Designing an antibody Fv against Bacillus cereus 3-dehydroquinate dehydratase

This site on 3-dehydroquinate dehydratase poses a mixed chemical problem. Its helices and loops present acidic side chains, small nonpolar groups and exposed backbone, and a binder must compensate for the water it displaces from any polar group it covers.

Target: MKKVLLVNGPNLNRLGVREVNVYGKGTLATLEADMKQEAETMGVELECFQSNHEGAIIDRIHEAEDIYEGIILNPGAFTHYSYAIRDAIASISIPVIEVHISNIHQRESFRHESVTAAVCAGQIVGFGFYGYKLALFALMEKLREA

Starting Fv: VH: QVQLQESGPGLVKPSETLSLTCTVSGFSFTNTWLHWVRQAPGKGLEWLGVINYVGYTYYNTPFTSRLTISVDTSKNQFSLKLSSVTAADTAVYYCARSVARPFRHWGQGTLVTVSS VL: EIVLTQSPDFQSVTPKEKVTITCRASQSVSSYLHWYQQKPDQSPKLLIKHADELLSGIPSRFSGSGSGTDFTLTINSLEAEDAATYYCQQTRKRPRTFGQGTKLEIK

Here is the predicted structure of the unmutated complex.
Amino acid sequence: MKKVLLVNGPNLNRLGVREVNVYGKGTLATLEADMKQEAETMGVELECFQSNHEGAIIDRIHEAEDIYEGIILNPGAFTHYSYAIRDAIASISIPVIEVHISNIHQRESFRHESVTAAVCAGQIVGFGFYGYKLALFALMEKLREA
Amino acid sequence: QVQLQESGPGLVKPSETLSLTCTVSGFSFTNTWLHWVRQAPGKGLEWLGVINYVGYTYYNTPFTSRLTISVDTSKNQFSLKLSSVTAADTAVYYCARSVARPFRHWGQGTLVTVSS
Amino acid sequence: EIVLTQSPDFQSVTPKEKVTITCRASQSVSSYLHWYQQKPDQSPKLLIKHADELLSGIPSRFSGSGSGTDFTLTINSLEAEDAATYYCQQTRKRPRTFGQGTKLEIK
């Protein structure tokens, strides 16, 4: 059975409370439950991890290389400035798909650049929680091609 | 479609540096890992090392002091240099591509003979 | 480093017979074990990935099984074109390693 890691970065533990007009009313718990159910229908074991700490995310990305087939990553604000997470992604041999709930290009100008996207297999933005399901489908197709 | 092609001198003198190039096409370097594998005549496959498009490089332990792998994305090429060669380095050298784990695409191989 | 040991080293086989090649890893590789076919003067060709996933275009007479340390490649009804050397490869850890190879010849 293929294993996939879902990583949510800083402040994503506050989904359903913060900026509901941007992120909607769904919570991290409901996102994780929905994603585990979707993975199960595809015969995939999905594990979930959320942290507000850059180093914890880096360590988990390093560990993932020996455990999982790939990573779905929403780096939160680290998207725009964490070269440390960028380097972690670039150093591992499994694919990473970057996802964002909002269309970051329709927001503040500092959100328009991703320092992590260039080392990911792809980026999906602006589809709400559904973007995570799209990322899972995209990841599984990339693994089938490999 | 994905293609990989090894090139370089077929004959190298002992103690000199073996230098090979793999020219690639049909894929984006993004998320690609490019491996060198060799096979001595009549022997099995030996993994030498790997590089990705940003330059992260991993070498097999016996080769860490002699092997350099590099990439030039502007030329769609990656290269192998193996210094201080001996007759034991005589082999067919393959380049290979992986996106995840298996080596899905291989070059045709190029024979390098180390001889005076 | 993870050592892969194949068995047998060599086998002479009658067409239409079932052939079984084994690969044993010195430590668990989970399902990160792949099988390659190499014909004389050719590069290796990937047949099966992740222990049991047959690549598109490979004849269905080929199958793989196993997990952890013990893996098997099976050819259910050998064809003359299957005469080749077969290698297993693990990709759980670096360095990537190959088995020593199994050469199949047709009687």
């Amino acid at each position: 059975m293929k294993k996939v890691l879902l990583v949510n970065g800083p402040n994503l533990n506050r989904l359903g409370v913060r900026e509901v007009n941007v992120y909607g009313k769904g919570t991290l718990a409901t996102l994780e439950a929905d994603m585990k159910q979707e993975a199960e229908t595809m015969g995939v074991e999905l594990e979930c991890f959320q942290s507000n700490h850059e180093g914890a995310i880096i360590d988990r990305i390093h560990e993932a290389e020996d455990i999982y087939e790939g990573i779905i990553l929403n780096p939160g604000a680290f998207t725009h400035y964490s070269y440390a997470i960028r380097d972690a992604i670039a150093s591992i041999s499994i694919p990473v798909i970057e996802v964002h709930i909002s269309n970051i290009h329709q927001r503040e100008s500092f959100r328009h650049e991703s320092v992590t996207a260039a080392v990911c297999a792809g980026q999906i933005v602006g589809f709400g929680f559904y973007g995570y399901k799209l990322a899972l489908f995209a990841l599984m197709e990339k693994l089938r091609e490999a | 479609q994905v293609q990989l092609q090894e090139s370089g001198p077929g004959l190298v003198k002992p103690s000199e540096t073996l230098s090979l190039t793999c020219t690639v096409s049909g894929f984006s370097f993004t998320n690609t890992w490019l491996h060198w594998v060799r096979q001595a005549p009549g022997k099995g496959l030996e993994w030498l090392g790997v590089i990705n498009y940003v330059g992260y490089t991993y070498y097999n332990t016996p080769f860490t002091s002699r092997l350099t792998i590099s990439v030039d994305t502007s030329k769609n090429q990656f290269s192998l240099k193996l210094s201080s060669v001996t007759a034991a380095d005589t082999a067919v050298y393959y380049c290979a591509r992986s996106v995840a784990r298996p080596f899905r695409h291989w070059g045709q191989g190029t024979l390098v003979t180390v001889s005076s | 480093e993870i050592v892969l040991t194949q068995s047998p080293d060599f086998q002479s086989v009658t067409p239409k017979e079932k052939v079984t090649i084994t690969c044993r890893a010195s430590q668990s590789v989970s399902s990160y074990l792949h099988w390659y076919q190499q014909k004389p003067d050719q590069s290796p060709k990937l047949l099966i990935k992740h222990a049991d996933e047959l690549l598109s275009g490979i004849p269905s007479r080929f199958s793989g099984s196993g997990s952890g340390t013990d893996f098997t490649l099976t050819i259910n009804s050998l064809e003359a074109e299957d005469a080749a050397t077969y290698y297993c490869q693990q990709t759980r850890k670096r360095p990537r390693t190959f088995g020593q190879g199994t050469k199949l010849e047709i009687k």

All structures and binding effects described here come from computation, not measurement. Numbering is sequential along each chain. Binder residues carry the label VH or VL, and unlabelled residues belong to the target. Each variant is built on the running best and compared with it.

1. VH Pro102Ile is predicted to leave binding about the same. In CDR-H3, proline only grazes Ala146, whereas isoleucine rests against it. Neighbouring residues also gain contacts, but VH Tyr56 loses its hydrogen bond to the Asp87 backbone, so gains and losses may cancel. The starting design remains the running best.

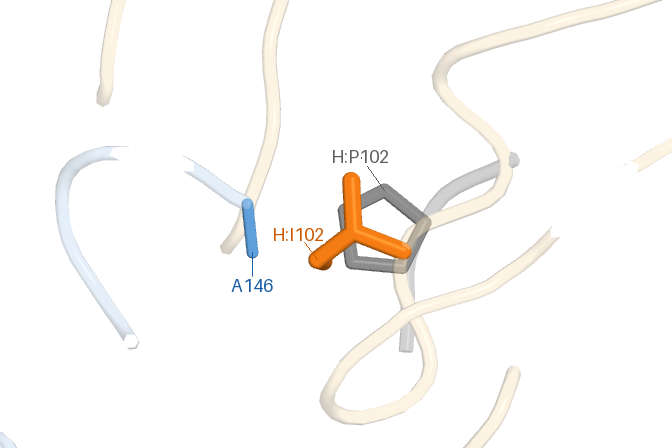
VH Pro102Ile beside target Ala146, with the old side chain gray, the new one orange and the target blue. Each close-up shows one of several predicted models, with close polar atoms joined by dashes; the discussion ignores those that don't recur across predictions.

2. With VH Trp33Thr + VH Arg101His, the complex is expected to be far less stable. The CDR-H1 tryptophan lies across Ser91, Ile92 and Ser93, while the CDR-H3 arginine hydrogen-bonds to the Glu65 backbone. The variant cannot be placed reliably on the target. Lost surface and reach are plausible causes, but their effects cannot be separated.

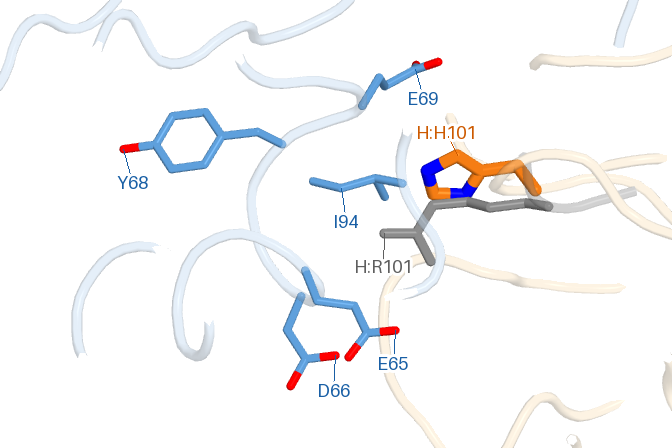
VH Arg101His near target Glu65, Tyr68 and Ile94.

3. Carrying VH Thr57Val + VL Tyr32Phe, the Fv is predicted to bind more readily. In CDR-L1, phenylalanine gives up tyrosine's hydrogen bonds to Glu69 and the Ile67 backbone but packs against both residues. Perhaps those bonds do not repay the cost of desolvating the hydroxyl. VH position 57, in CDR-H2, makes no steady contact either way, though it could act indirectly. This becomes the running best.

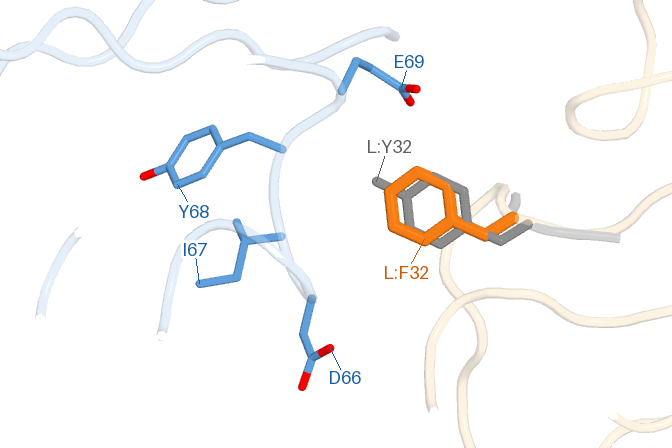
VL Tyr32Phe beside target Ile67 and Glu69.

4. With VH Arg101Lys + VH Pro102Ile + VL Arg92Asn in place, modelled binding is slightly better. Lysine keeps the Glu65 backbone bond, drops one to Tyr68 and leans on Ser93, while isoleucine again meets Ala146. In CDR-L3, asparagine loses arginine's bond to the Asp66 backbone. Elsewhere, VH Ala100 reaches Pro95 and VL Ser31 bonds to Glu69, which may tip the balance. All three replacements are carried forward.

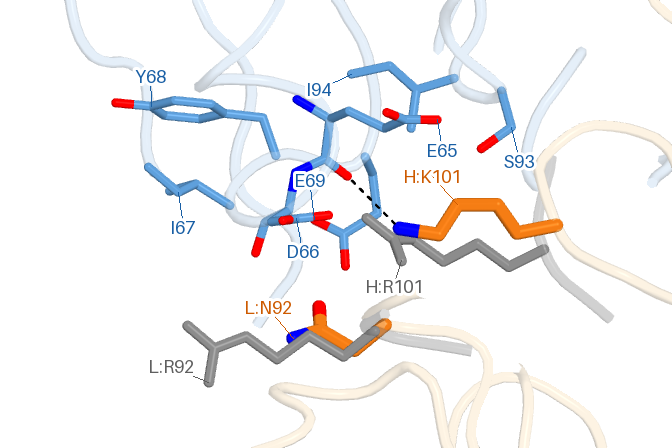
VH Arg101Lys + VL Arg92Asn near target Glu65, Asp66 and Ser93.

5. VH Trp33Thr + VH Lys101Asp + VL Ser30Lys seems to hurt predicted binding severely, leaving no trustworthy bound structure. Threonine cannot span Ser91 to Ser93 as tryptophan does, and aspartate would replace a hydrogen-bond donor with negative charge near Glu65. Both look more suspect than the change to VL Ser30, which only brushes Glu69.

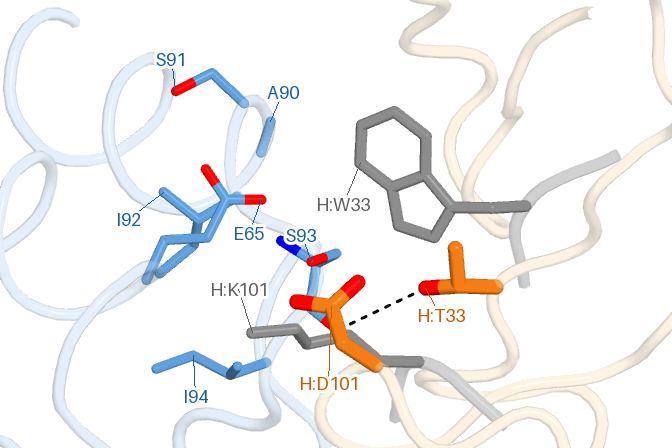
VH Trp33Thr + VH Lys101Asp with target Glu65 and Ser91 to Ser93.

6. The model says VH Val99Leu + VH Arg104Tyr + VL Asn92Gln weakens the interface. Leucine gains packing on Ala146, and glutamine reaches the Asp66 backbone. However, tyrosine merely lies against Glu145 and Ala146 where arginine bonds to their backbone, and VL Lys49 loses its bond to Ala146. This end of the target chain may prefer a positively charged donor to extra bulk.

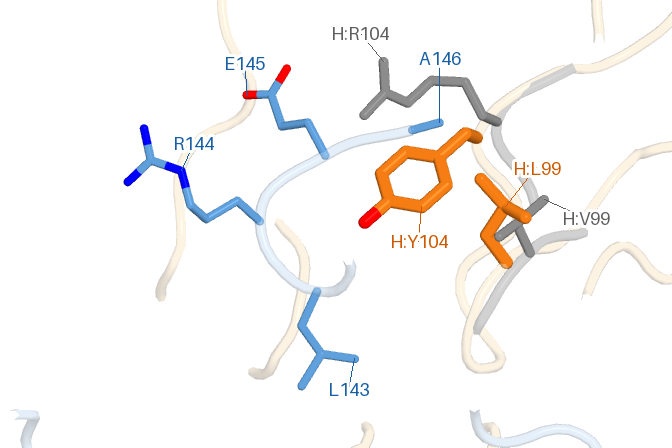
VH Arg104Tyr + VH Val99Leu beside target Leu143 to Ala146.

7. Given VH Tyr53Phe + VH Val54Met, the complex is expected to be about as stable as before. Phenylalanine loses tyrosine's faint contact with Ala118 and Val119. Methionine, like valine, skims Ala90, and it just reaches Arg86. These CDR-H2 side chains appear peripheral, and the running best stands.

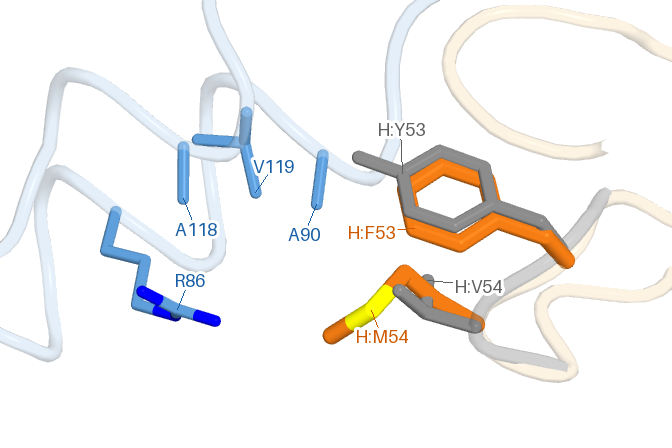
VH Tyr53Phe + VH Val54Met near target Arg86, Ala90, Ala118 and Val119.

8. Bearing VH Trp33Leu + VH Tyr53Met + VL Glu53Gln, the Fv is predicted to bind far less readily, and its placement is uncertain. Glutamine cannot keep glutamate's salt bridge to Lys2, leucine lacks the broad ring covering Ser91 to Ser93, and methionine replaces a marginal contact. Hydrophobicity alone may be insufficient at VH position 33, although that change is not isolated.

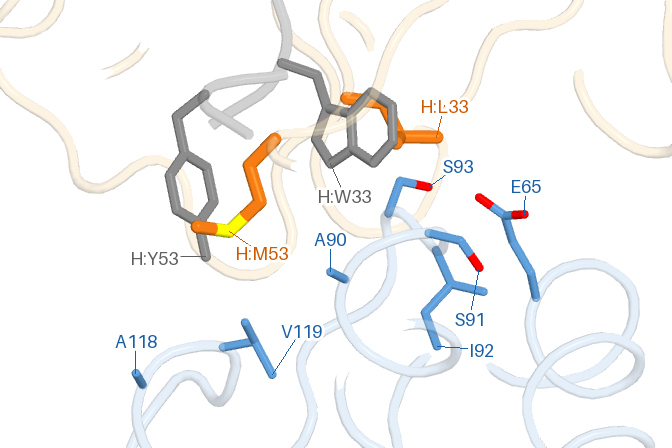
VH Trp33Leu + VH Tyr53Met with target Ser91 to Ser93, Ala118 and Val119.

9. With VH Asn31Trp + VH Tyr53Asp, computed binding is far worse. In CDR-H1, tryptophan touches Pro95, Ala121 and Lys142 but forfeits asparagine's bond to the Cys120 backbone. Aspartate finds no steady partner, and VL contacts around Glu69 rearrange. The added packing apparently fails to offset the lost bond, the new charge or both.

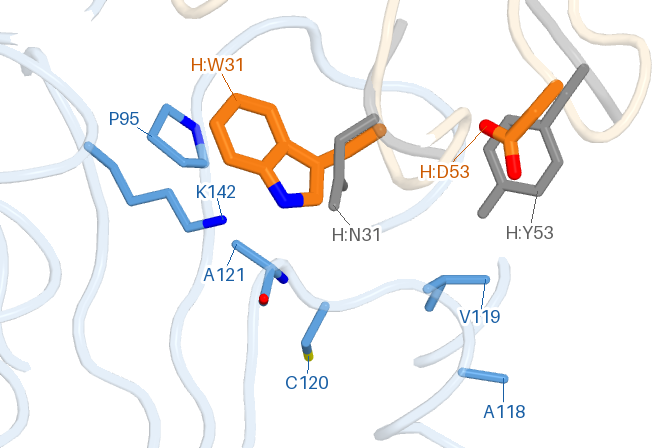
VH Asn31Trp + VH Tyr53Asp near target Pro95, Val119, Cys120 and Ala121.

10. VH Tyr53Trp seems to hurt predicted binding slightly. The larger ring turns a glancing contact with Val119 into packing, but nearby VH Tyr56 loses its Asp87 backbone bond. The extra bulk may nudge CDR-H2 out of position.

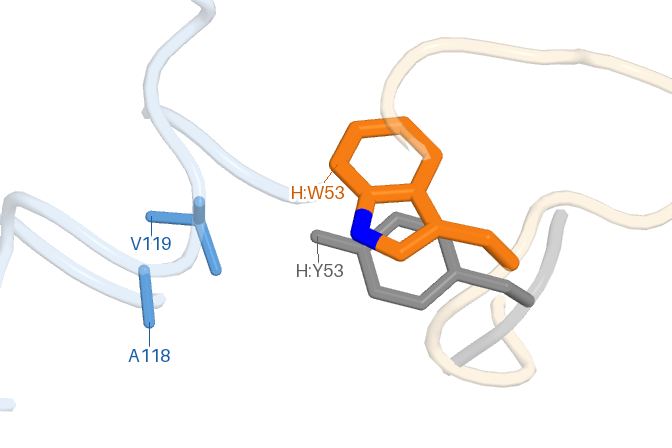
VH Tyr53Trp beside target Ala118 and Val119.

11. The model says VL Arg96Gln strengthens the interface slightly. This CDR-L3 arginine hydrogen-bonds to Ser93, whereas glutamine has no lasting target contact, so the contacts do not explain the gain. One possibility is a lower cost of burying charge. The variant becomes the running best.

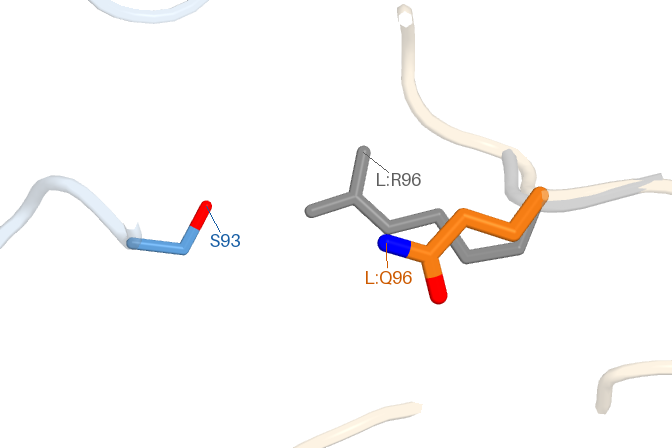
VL Arg96Gln beside target Ser93.

12. If the Fv acquires VH Val99Leu + VH Ala100Val + VH Lys101Arg, the complex is expected to be far less stable. Arginine reproduces lysine's contacts, and the new valine adds Leu143 and Ala146, but leucine loosens its position's contact with Ala146. Hydrogen bonds from VH Arg104 to Ala146 and VL Ser31 to Glu69 disappear, suggesting that a crowded CDR-H3 disturbs the fit.

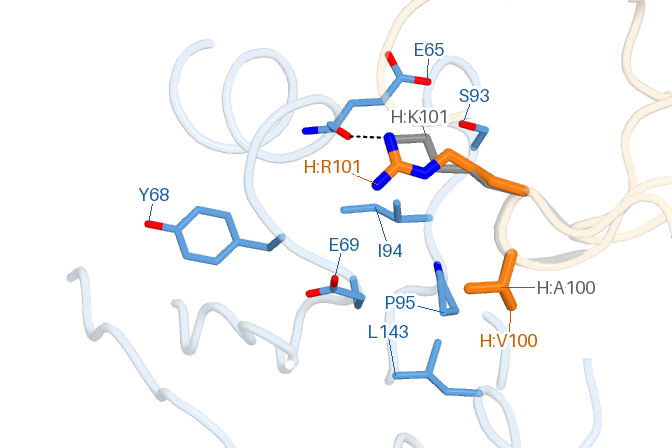
VH Ala100Val + VH Lys101Arg near target Glu65, Ile94, Pro95 and Leu143.

13. Carrying VH Asn31Val + VH Tyr56Val + VH Ala100Met, the Fv is predicted to bind slightly less readily. Methionine extends beyond Pro95 to Lys142, Leu143 and Ala146. The valines, however, give up backbone bonds to Cys120 and Asp87 and packing on Ala121 and Ala90, which probably accounts for the decline.

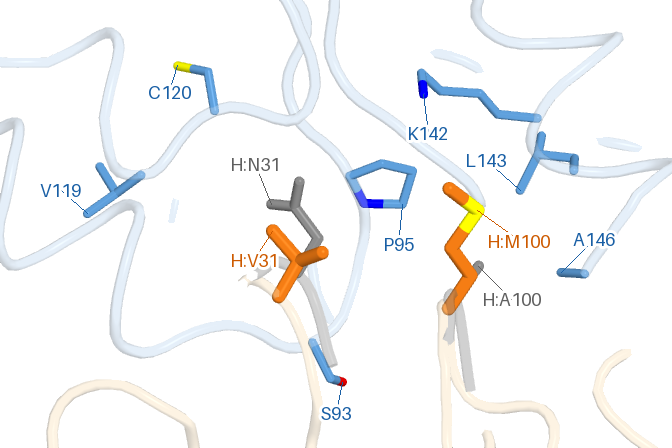
VH Ala100Met + VH Asn31Val near target Pro95, Cys120 and Leu143.

14. With VH Tyr56Phe in place, modelled binding is about the same. The ring still covers Ala90 and Ser91, while the Asp87 bond goes with the hydroxyl. That bond appears dispensable, though new VL contacts with Asp66 and Tyr68 may compensate. The running best keeps tyrosine.

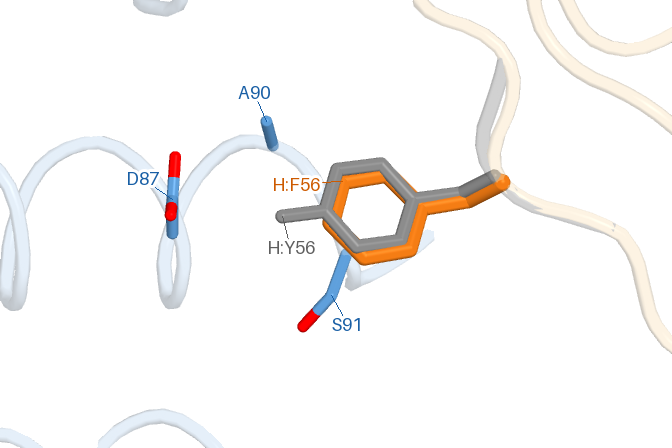
VH Tyr56Phe beside target Asp87, Ala90 and Ser91.

15. VH Leu34Phe + VL Phe32Tyr seems slightly harmful to predicted binding. The restored tyrosine bonds to the Tyr68 backbone, but VL Ser31 loses its bond to Glu69. Again the hydroxyl brings no evident benefit. VH position 34 has no steady target contact before or after, though added bulk there could disturb CDR-H1.

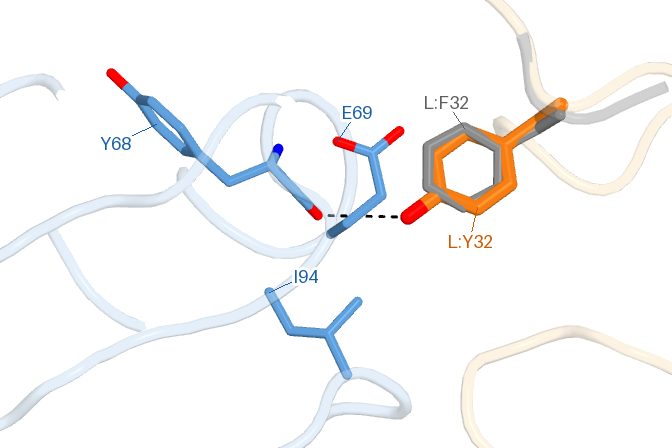
VL Phe32Tyr near target Tyr68, Glu69 and Ile94.

16. The model says VH Ala100Met leaves interface strength about unchanged. Alanine touches Pro95, and methionine adds Lys142, Leu143 and Ala146, but VL Lys49 loses its Leu143 backbone bond. Packing may simply be traded for polar contact, and alanine stays.

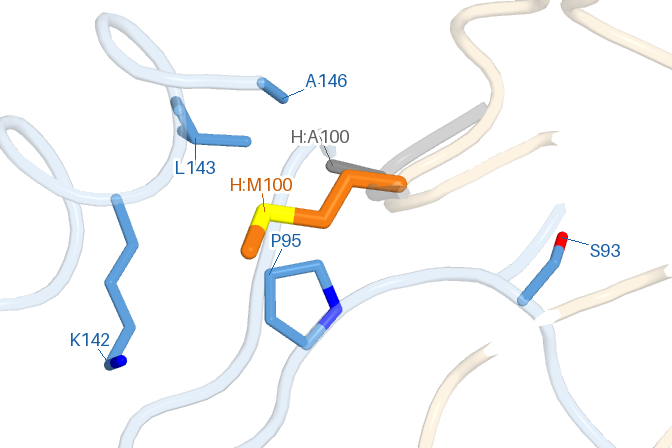
VH Ala100Met among target Pro95, Lys142, Leu143 and Ala146.

17. With VH Tyr58Asn + VL Lys49Tyr, the complex is expected to be far less stable. The short CDR-H2 asparagine loses tyrosine's bond to the Ser91 backbone. In the VL framework, lysine bonds to the backbone of Leu143, Arg144 and Ala146, whereas tyrosine turns to Lys2. Lysine plausibly suits the exposed carbonyls at this helix end, but either loss could drive the result.

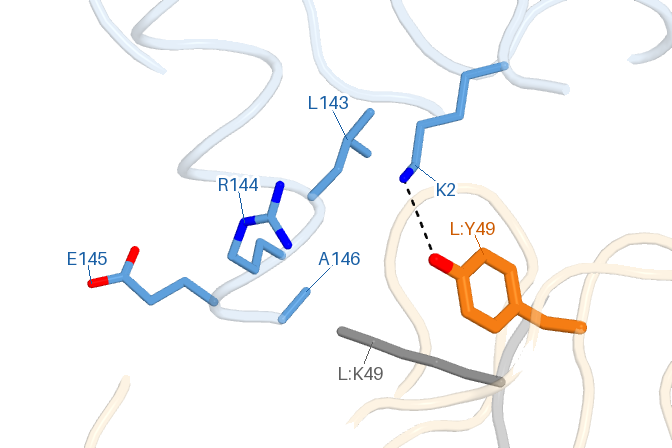
VL Lys49Tyr near target Lys2 and Leu143 to Ala146.

The overall best is variant 11, which combines VH Thr57Val + VH Arg101Lys + VH Pro102Ile + VL Tyr32Phe + VL Arg92Asn + VL Arg96Gln. It is predicted to bind far better than the start, with a confidently modelled interface.

Final Fv: VH: QVQLQESGPGLVKPSETLSLTCTVSGFSFTNTWLHWVRQAPGKGLEWLGVINYVGYVYYNTPFTSRLTISVDTSKNQFSLKLSSVTAADTAVYYCARSVAKIFRHWGQGTLVTVSS VL: EIVLTQSPDFQSVTPKEKVTITCRASQSVSSFLHWYQQKPDQSPKLLIKHADELLSGIPSRFSGSGSGTDFTLTINSLEAEDAATYYCQQTNKRPQTFGQGTKLEIK

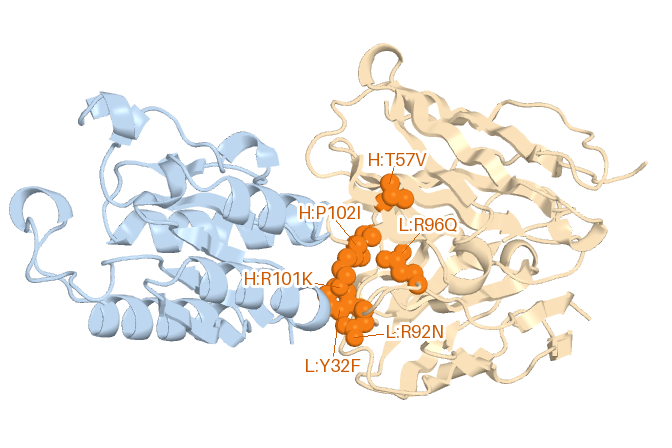
The final complex, with the target pale blue, the binder pale orange and side chains that differ from the start as orange spheres.

For this target, the predictions favor aromatic cover over Ala90 to Ser93: tryptophan at VH 33, tyrosine or phenylalanine at VH 56, and a hydrogen-bonding tyrosine at VH 58. They also favor polar side chains that meet exposed backbone, with VH Asn31 at Cys120, VH Lys101 at Glu65, and the positively charged VH Arg104 and VL Lys49 at the chain's end. Salt bridges join VL Glu53 to Lys2 and VL Arg94 to Glu65. Phenylalanine appears to suit VL 32, and neutral glutamine is slightly preferred to arginine at VL 96.

The predictions argue against shrinking VH Trp33, placing acids at VH 53 or VH 101, enlarging several adjacent CDR-H3 residues together, or exchanging the donors at the chain's end for rings. Most of these lessons rest on combined replacements, so individual assignments remain inferences. Added packing tends to bring no predicted benefit when it displaces hydrogen bonds to the target's backbone.